# Fitting a minibinder to a hemerythrin-like domain

This site mixes exposed aromatic and aliphatic side chains with charged ones, so a binder has to cover greasy surface while accommodating the polar groups beside it. The target is a hemerythrin-like domain-containing protein from an Ignavibacteriales bacterium, and the binder is a helical protein of 79 residues. Every structure and outcome here is computed, and nothing is measured.

Target sequence: MTFIEITESEILNINTIDTQHIKIVELLNKLHDQLGAKFEEESKRLLIELKDTLREHFDTEEDLMKEHKYVNYFSHKLEHDRFFNKVKSYITEVDRGKIKLDLEFLKSAKRWFFNHFTLNDKKCAEFLLSKGVTH

Starting binder: SDEELEELVERFLRMLYEGGGDIEDIEELYWEVNEMIYERIKRLESDDDDDEDDEEEIEELKSLMKELEELWEKFREAQ

Here is the predicted structure of the unmutated complex.
């Protein structure tokens, strides 16, 4: 059973954004597969890849929102900043050996992803599509 | 500063309701106001001294940002 599934209802039809959402989900699923693994090196590698992918994705959305003067740019960016900081802090604690990758972090990231998609990304994508942004 | 933000908000509201300037000028002011609010929230959130007063100010700033977003969105839709 897959931890996170993207369906047609999660496709925004902006190619770069959709590709990045799929990659984020794939990384979260790989991390879920690593729960309870004897060696932590793959979990740590995947967490860093998740962080780097999130930064790239947030930068992509924020650059588009800023370029087109999206009304909710600043409030949308605040939501990105908060989650990214949580991910960075989590990785630091894992790197220091203070905690291990756990299901609660992954559930939190899944919940954040779908809530952020529903509350912020759908509206943003509708705006961007109206400006001709498709890729 | 508090005084700069109040002046910008007042000027934005005046332009919005009194019709001074074209829509591009109002948009630039809207952007400037919300950027200042955003930067202040970020400074308060990064403060190691996360006391009760900082949290209250952050909430007030977020509420202001949302109110301004709603006003600007309504104004744009009416154009």
């Amino acid at each position: 059973m897959t931890f996170i599934e993207i369906t047609e209802s999660e496709i925004l039809n902006i190619n770069t954004i959709d590709t990045q959402h799929i990659k984020i989900v794939e990384l979260l699923n790989k991390l879920h597969d690593q729960l309870g693994a004897k060696f932590e090196e793959e979990s740590k590698r995947l967490l860093i890849e998740l962080k780097d992918t999130l930064r790239e994705h947030f930068d992509t959305e924020e650059d588009l929102m800023k370029e087109h003067k999206y009304v909710n740019y600043f409030s949308h960016k605040l939501e990105h900043d908060r989650f990214f900081n949580k991910v960075k802090s989590y990785i630091t604690e894992v790197d220091r050996g203070k905690i291990k990758l756990d299901l609660e972090f992954l559930k939190s990231a899944k919940r954040w992803f779908f809530n952020h998609f529903t509350l912020n990304d759908k509206k943003c994508a509708e705006f961007l599509l109206s400006k001709g942004v498709t890729h | 500063s508090d005084e700069e933000l109040e002046e910008l908000v007042e000027r934005f509201l005046r332009m919005l309701y009194e019709g001074g300037g074209d829509i591009e000028d109002i948009e630039e002011l809207y952007w400037e106001v919300n950027e200042m609010i955003y930067e202040r929230i970020k400074r308060l959130e990064s403060d190691d001294d996360d006391d009760e007063d900082d949290e209250e100010e952050i909430e007030e700033l977020k509420s202001l940002m949302k109110e301004l977003e709603e006003l600007w969105e309504k104004f744009r839709e009416a154009q």

The binder's second and third helices face a target loop (K69 to N72) and the helix after it (Y73 to R82). Each design modifies the current lead, initially the starting binder, and is compared with it. Changed positions always belong to the binder.

## Design 1: K to R at position 42

K42, in the second helix, forms a salt bridge with target D81. With arginine there, the design ranks about the same, and the lead stands. R42 has no steady target contact, which suggests that this bridge is dispensable here.

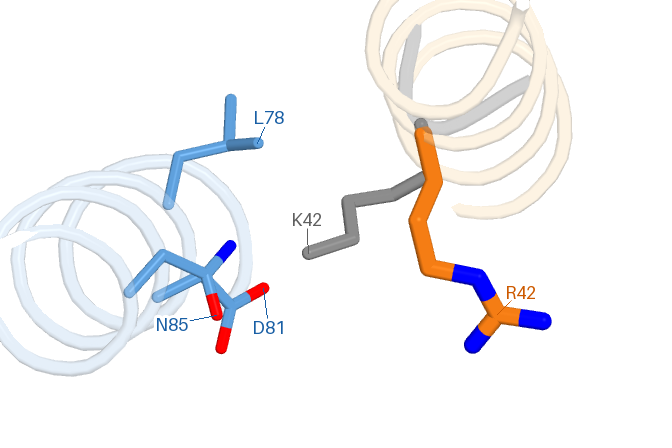
K to R at position 42 near target L78, D81 and N85, with the old side chain gray, the new one orange and the target blue. Only one of the repeated predictions is pictured each time, with dashes for its possible hydrogen bonds; the discussion ignores those that don't recur across predictions.

## Design 2: E to D at position 27

E27, early in the second helix, lies against target K69. The ranking hardly moves, and the change is not kept. The shorter D27 only grazes K69, while binder Y30 gains packing on target V71. Retaining the negative charge may matter more than close contact.

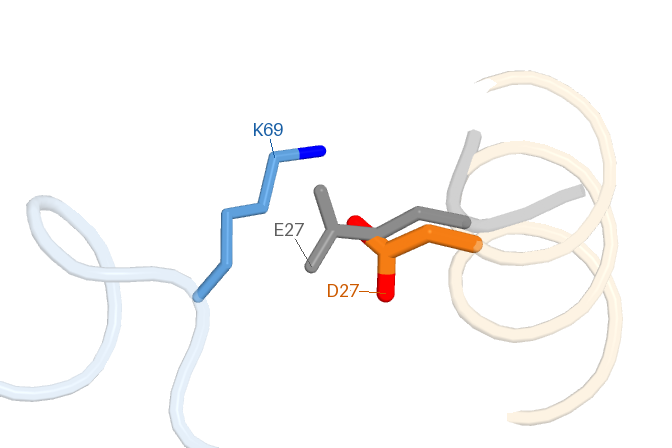
E to D at position 27, with target K69.

## Design 3: N to K at position 34, E to M at position 45

In the second helix, N34 rests on target F74 and E45 pairs with target R82. This design is a poorer predicted binder. K34 still meets F74, but M45 touches R82 without offering it a counter-charge, and binder contacts with target K66, K69 and K123 disappear. Either change could be responsible.

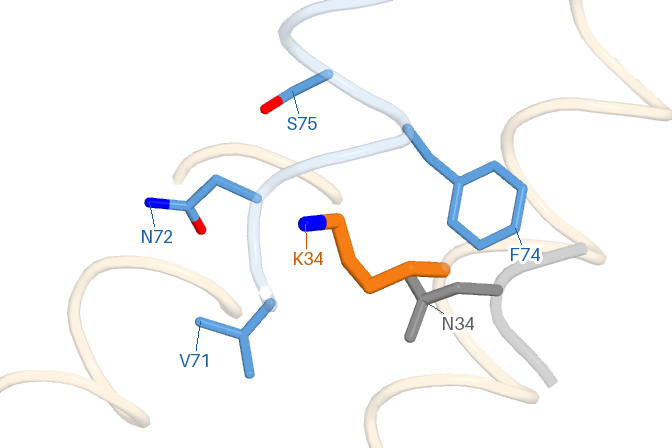
N to K at position 34, with target V71, N72, F74 and S75.

## Design 4: Y to I at position 38

Y38, midway along the second helix, covers target F74, K77 and L78 and hydrogen bonds to D81. Isoleucine ranks worse. It reaches only F74, and binder K42 now sits near the like charge of target K77. A short, branched side chain probably cannot replace both the ring's surface and its hydroxyl.

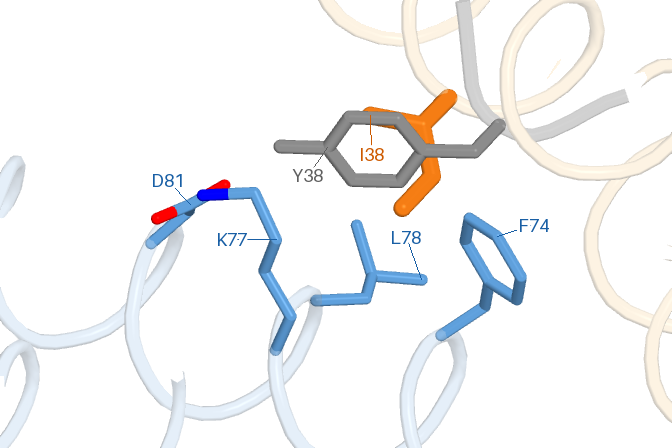
Y to I at position 38, with target F74, K77, L78 and D81.

## Design 5: W to F at position 31, K to L at position 66

W31, in the second helix, contacts target K66, K69, Y73 and F74. The binder's own K66, in the third helix, has no stable partner on the target. The result is a better predicted binder and becomes the current lead.

F31 keeps K69 and F74, and L66 just brushes target S75. The smaller ring may sit more comfortably, or leucine may support its helix, but the contacts alone do not explain the gain.

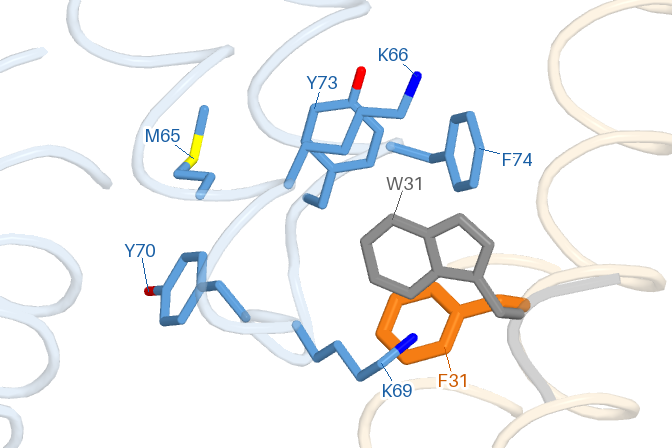
W to F at position 31, with target K66, K69, Y73 and F74 among its neighbors.

## Design 6: Y to L at position 38, E to L at position 73

Y38 spans target F74, K77, L78 and D81, while E73, in the third helix, bridges to target K123. Together the leucines rank worse. L38 keeps the first three partners but loses D81, as does binder K42, and L73 settles against target V71. The missing tyrosine is a plausible cause, given design 4, though L73 may contribute.

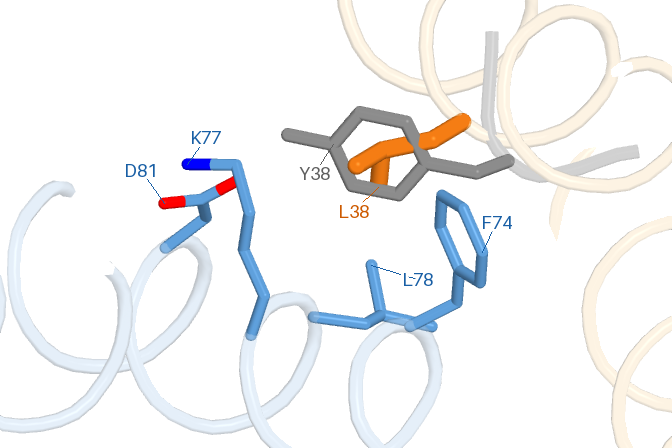
Y to L at position 38, with target F74, K77, L78 and D81.

## Design 7: N to Y at position 34, E to T at position 69

N34 touches target F74. E69, in the third helix, hydrogen bonds to target N72 and to both the side chain and backbone of S75. Predicted binding is far poorer, and the binder cannot be placed reliably. Tyrosine might crowd F74, and threonine might be too short for those bonds, but neither idea can be checked without a dependable pose.

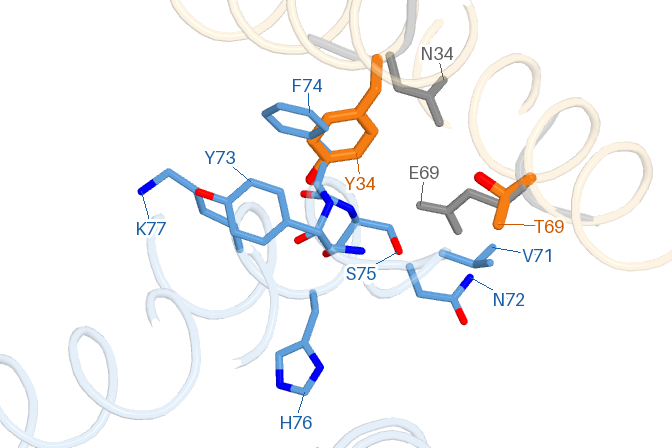
E to T at position 69 and N to Y at position 34, overlaid on the earlier pose beside target V71 to K77.

## Design 8: K to Y at position 42

The lead's K42 pairs with target D81. Tyrosine makes a poorer predicted binder and finds no lasting contact. Arginine loses the same bridge harmlessly in design 1, so the cost may come from giving up a flexible, positive side chain for a bulky, neutral one.

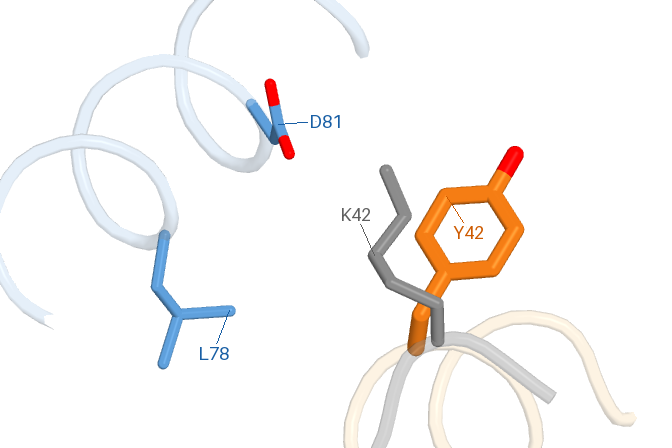
K to Y at position 42, with target L78 and D81.

## Design 9: E to D at position 45, E to A at position 73

E45 and E73 form salt bridges with target R82 and K123, respectively. The design ranks level with the lead and is set aside. D45 preserves the R82 bridge, while A73 only skims target V71. The K123 bridge therefore looks expendable.

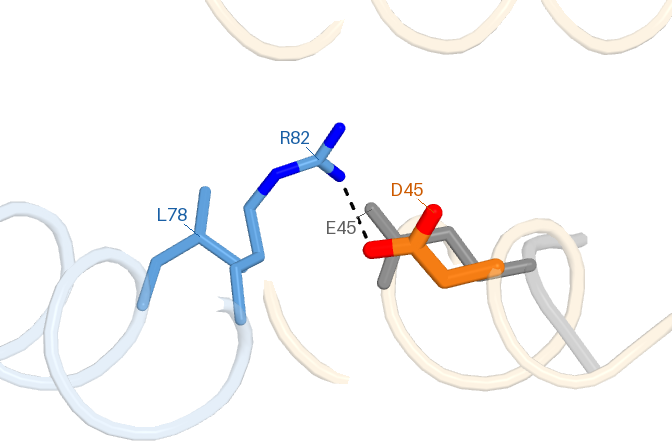
E to D at position 45, with target L78 and R82.

## Design 10: E to N at position 35

E35, in the second helix, leans on target F74. Predicted binding is essentially unchanged, so the lead keeps its glutamate. N35 meets the same ring, suggesting that this contact needs no charge.

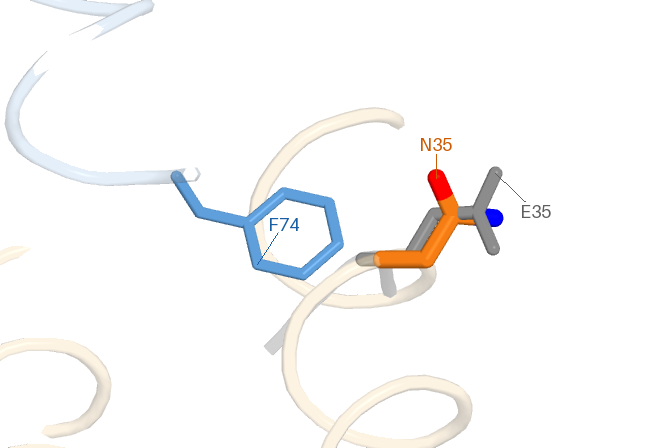
E to N at position 35, with target F74.

## Design 11: E to K at position 27, L to S at position 66, E to A at position 69

E27 touches target K69, L66 grazes S75, and binder E69 hydrogen bonds to N72 and S75. This combination ranks far worse. K27 turns to target V71, S66 and A69 make no steady contact, and binder Y30 loses its hydrogen bond to the V71 backbone. Removing E69's bonds is a likely cost, although the changes cannot be separated.

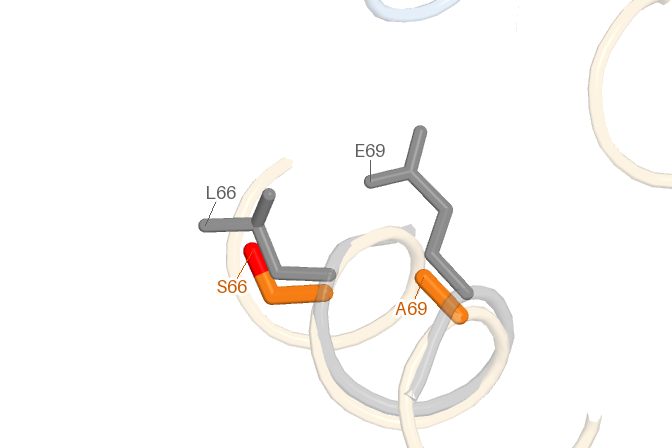
E to A at position 69 and L to S at position 66, with the old binder overlaid on the new pose and no target residue near enough to draw.

## Design 12: N to T at position 34

N34 lies against the ring of target F74. Threonine gives a better predicted binder, which takes over as the current lead. T34 has the same partner, so the contact pattern offers no explanation. Its compact shape and methyl group may suit the ring better than an amide does.

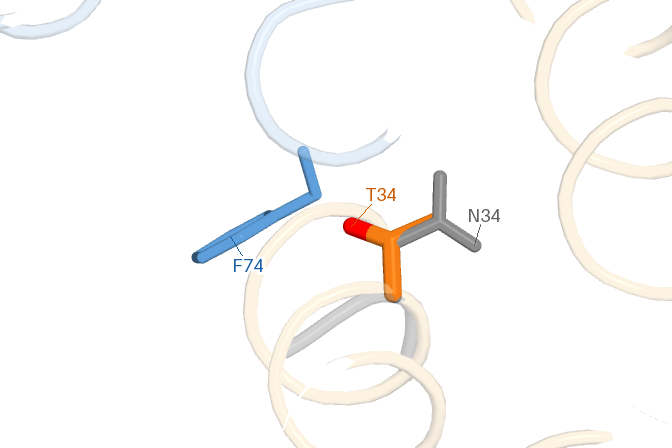
N to T at position 34, with target F74.

## Design 13: E to Y at position 27

In this lead, E27 both packs against target K69 and forms a salt bridge with it. The tyrosine design ranks far worse. Y27 still touches K69 but cannot pair with its charge, and binder F31 loses target K69 and Y70. The new ring probably disturbs its neighbor's fit against the loop.

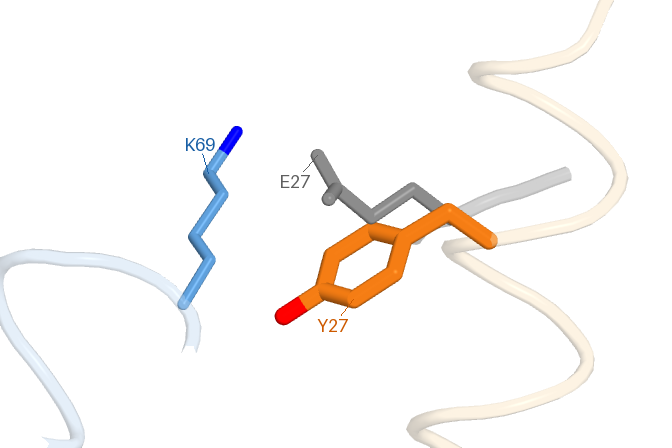
E to Y at position 27, with target K69.

## Design 14: Y to F at position 30, I to A at position 58, E to A at position 73

Y30, in the second helix, hydrogen bonds to the backbone of target V71. In the third helix, I58 barely reaches target R82 and E73 pairs with K123. The design ranks better, and all three changes enter the current lead.

F30 now packs against V71, while A58 and A73 only brush R82 and V71. Binder E59 gains a salt bridge to R82, and binder E69 gains contact with V71, though E27 loosens from target K69. Better cover of the valine and another acid at R82 may explain the gain, but no single change can be credited.

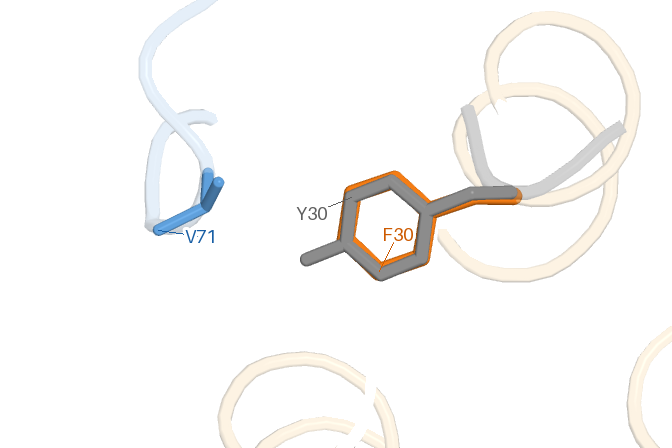
Y to F at position 30, with target V71.

## Design 15: K to R at position 42

K42 now lies against target D81 as well as bridging to it. Arginine ranks neither better nor worse and is not adopted. R42 keeps both interactions, and binder E27 regains target K69. Either long, basic side chain appears to serve.

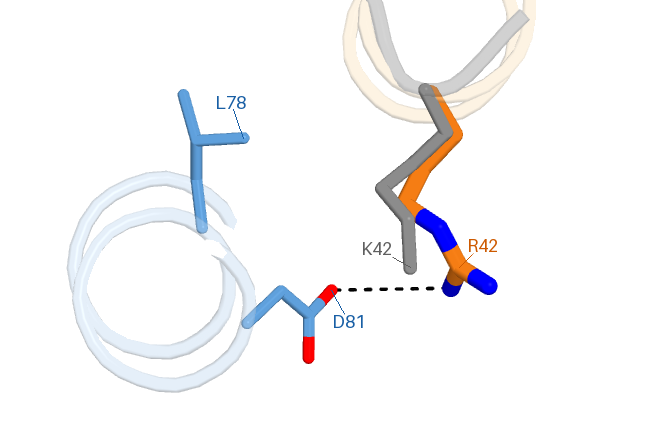
K to R at position 42, with target L78 and D81.

## Design 16: E to T at position 35, E to N at position 45, E to Q at position 59

E35 touches target F74, while E45 and E59 both pair with target R82. The outcome is a poorer predicted binder. T35 stays on F74, but N45 and Q59 let go of R82, and binder F31 loses F74. Leaving the arginine without either acid is a likely cause, though threonine may share in the cost.

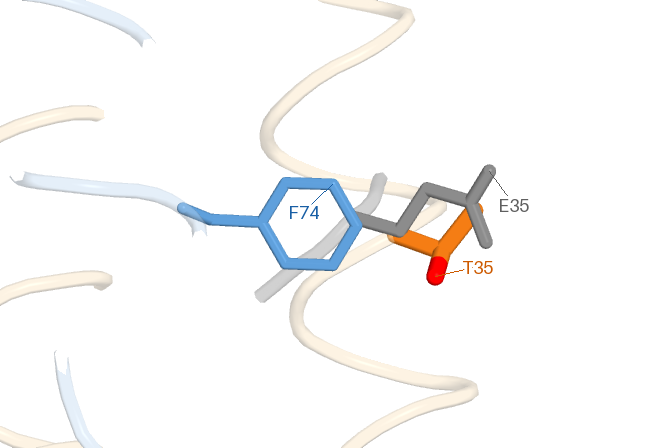
E to T at position 35, with target F74.

## Design 17: E to K at position 27

Here E27 makes only glancing contact with target K69. Reversing its charge ranks worse. K27 moves onto target V71, and binder E69 loses its V71 contact and its hydrogen bonds to N72 and the S75 backbone. Repulsion from target K69 may redirect the lysine and unsettle the loop contacts.

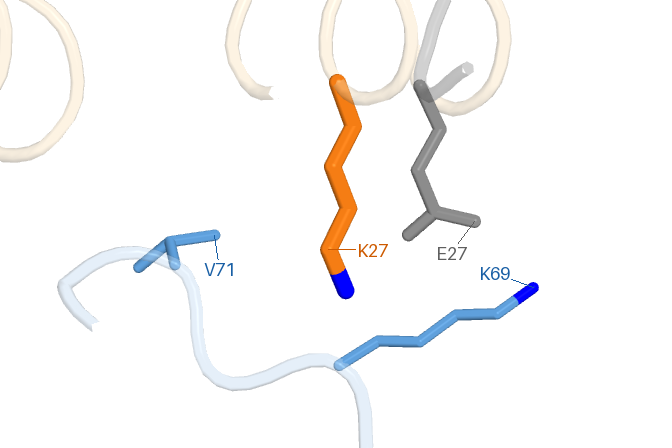
E to K at position 27, with target K69 and V71.

## The final lead

Design 14 is the best overall, a far better predicted binder than the start, with a confidently modelled interface. It carries F30, F31, T34, A58, L66 and A73.

Final binder: SDEELEELVERFLRMLYEGGGDIEDIEELFFEVTEMIYERIKRLESDDDDDEDDEEEAEELKSLMLELEELWAKFREAQ

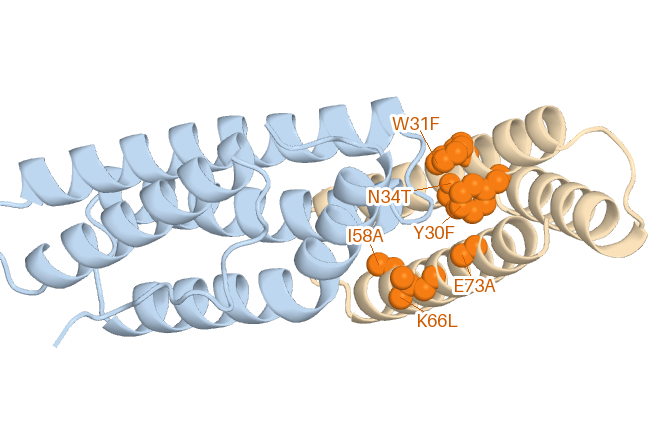
The final complex, with the target pale blue, the binder pale orange and side chains that differ from the start as orange spheres.

## What the predictions favor

The predictions favor a nonpolar cover over target V71, F74 and L78. Binder F30 and W72 meet V71, while F31, T34, E35, Y38 and M65 surround F74, and Y38 and I41 cover L78. Tyrosine at 38 also reaches target D81, and compact threonine beats asparagine at 34. The phenylalanines at 30 and 31 arrive with other changes, so their individual value is uncertain.

Around this core, the better-ranked designs keep an acid at 27 near target K69, lysine or arginine at 42 near D81, and acids at 45 and, in the final lead, 59 against R82. They also keep glutamate at 69 for target N72 and S75. The bridge from position 73 to target K123 appears unnecessary.

The predictions disfavor lysine or tyrosine at 27, aliphatic replacements at 38 and tyrosine at 42. Shortening 69, neutralizing 45 and enlarging 34 also look risky, although that evidence comes only from combined changes.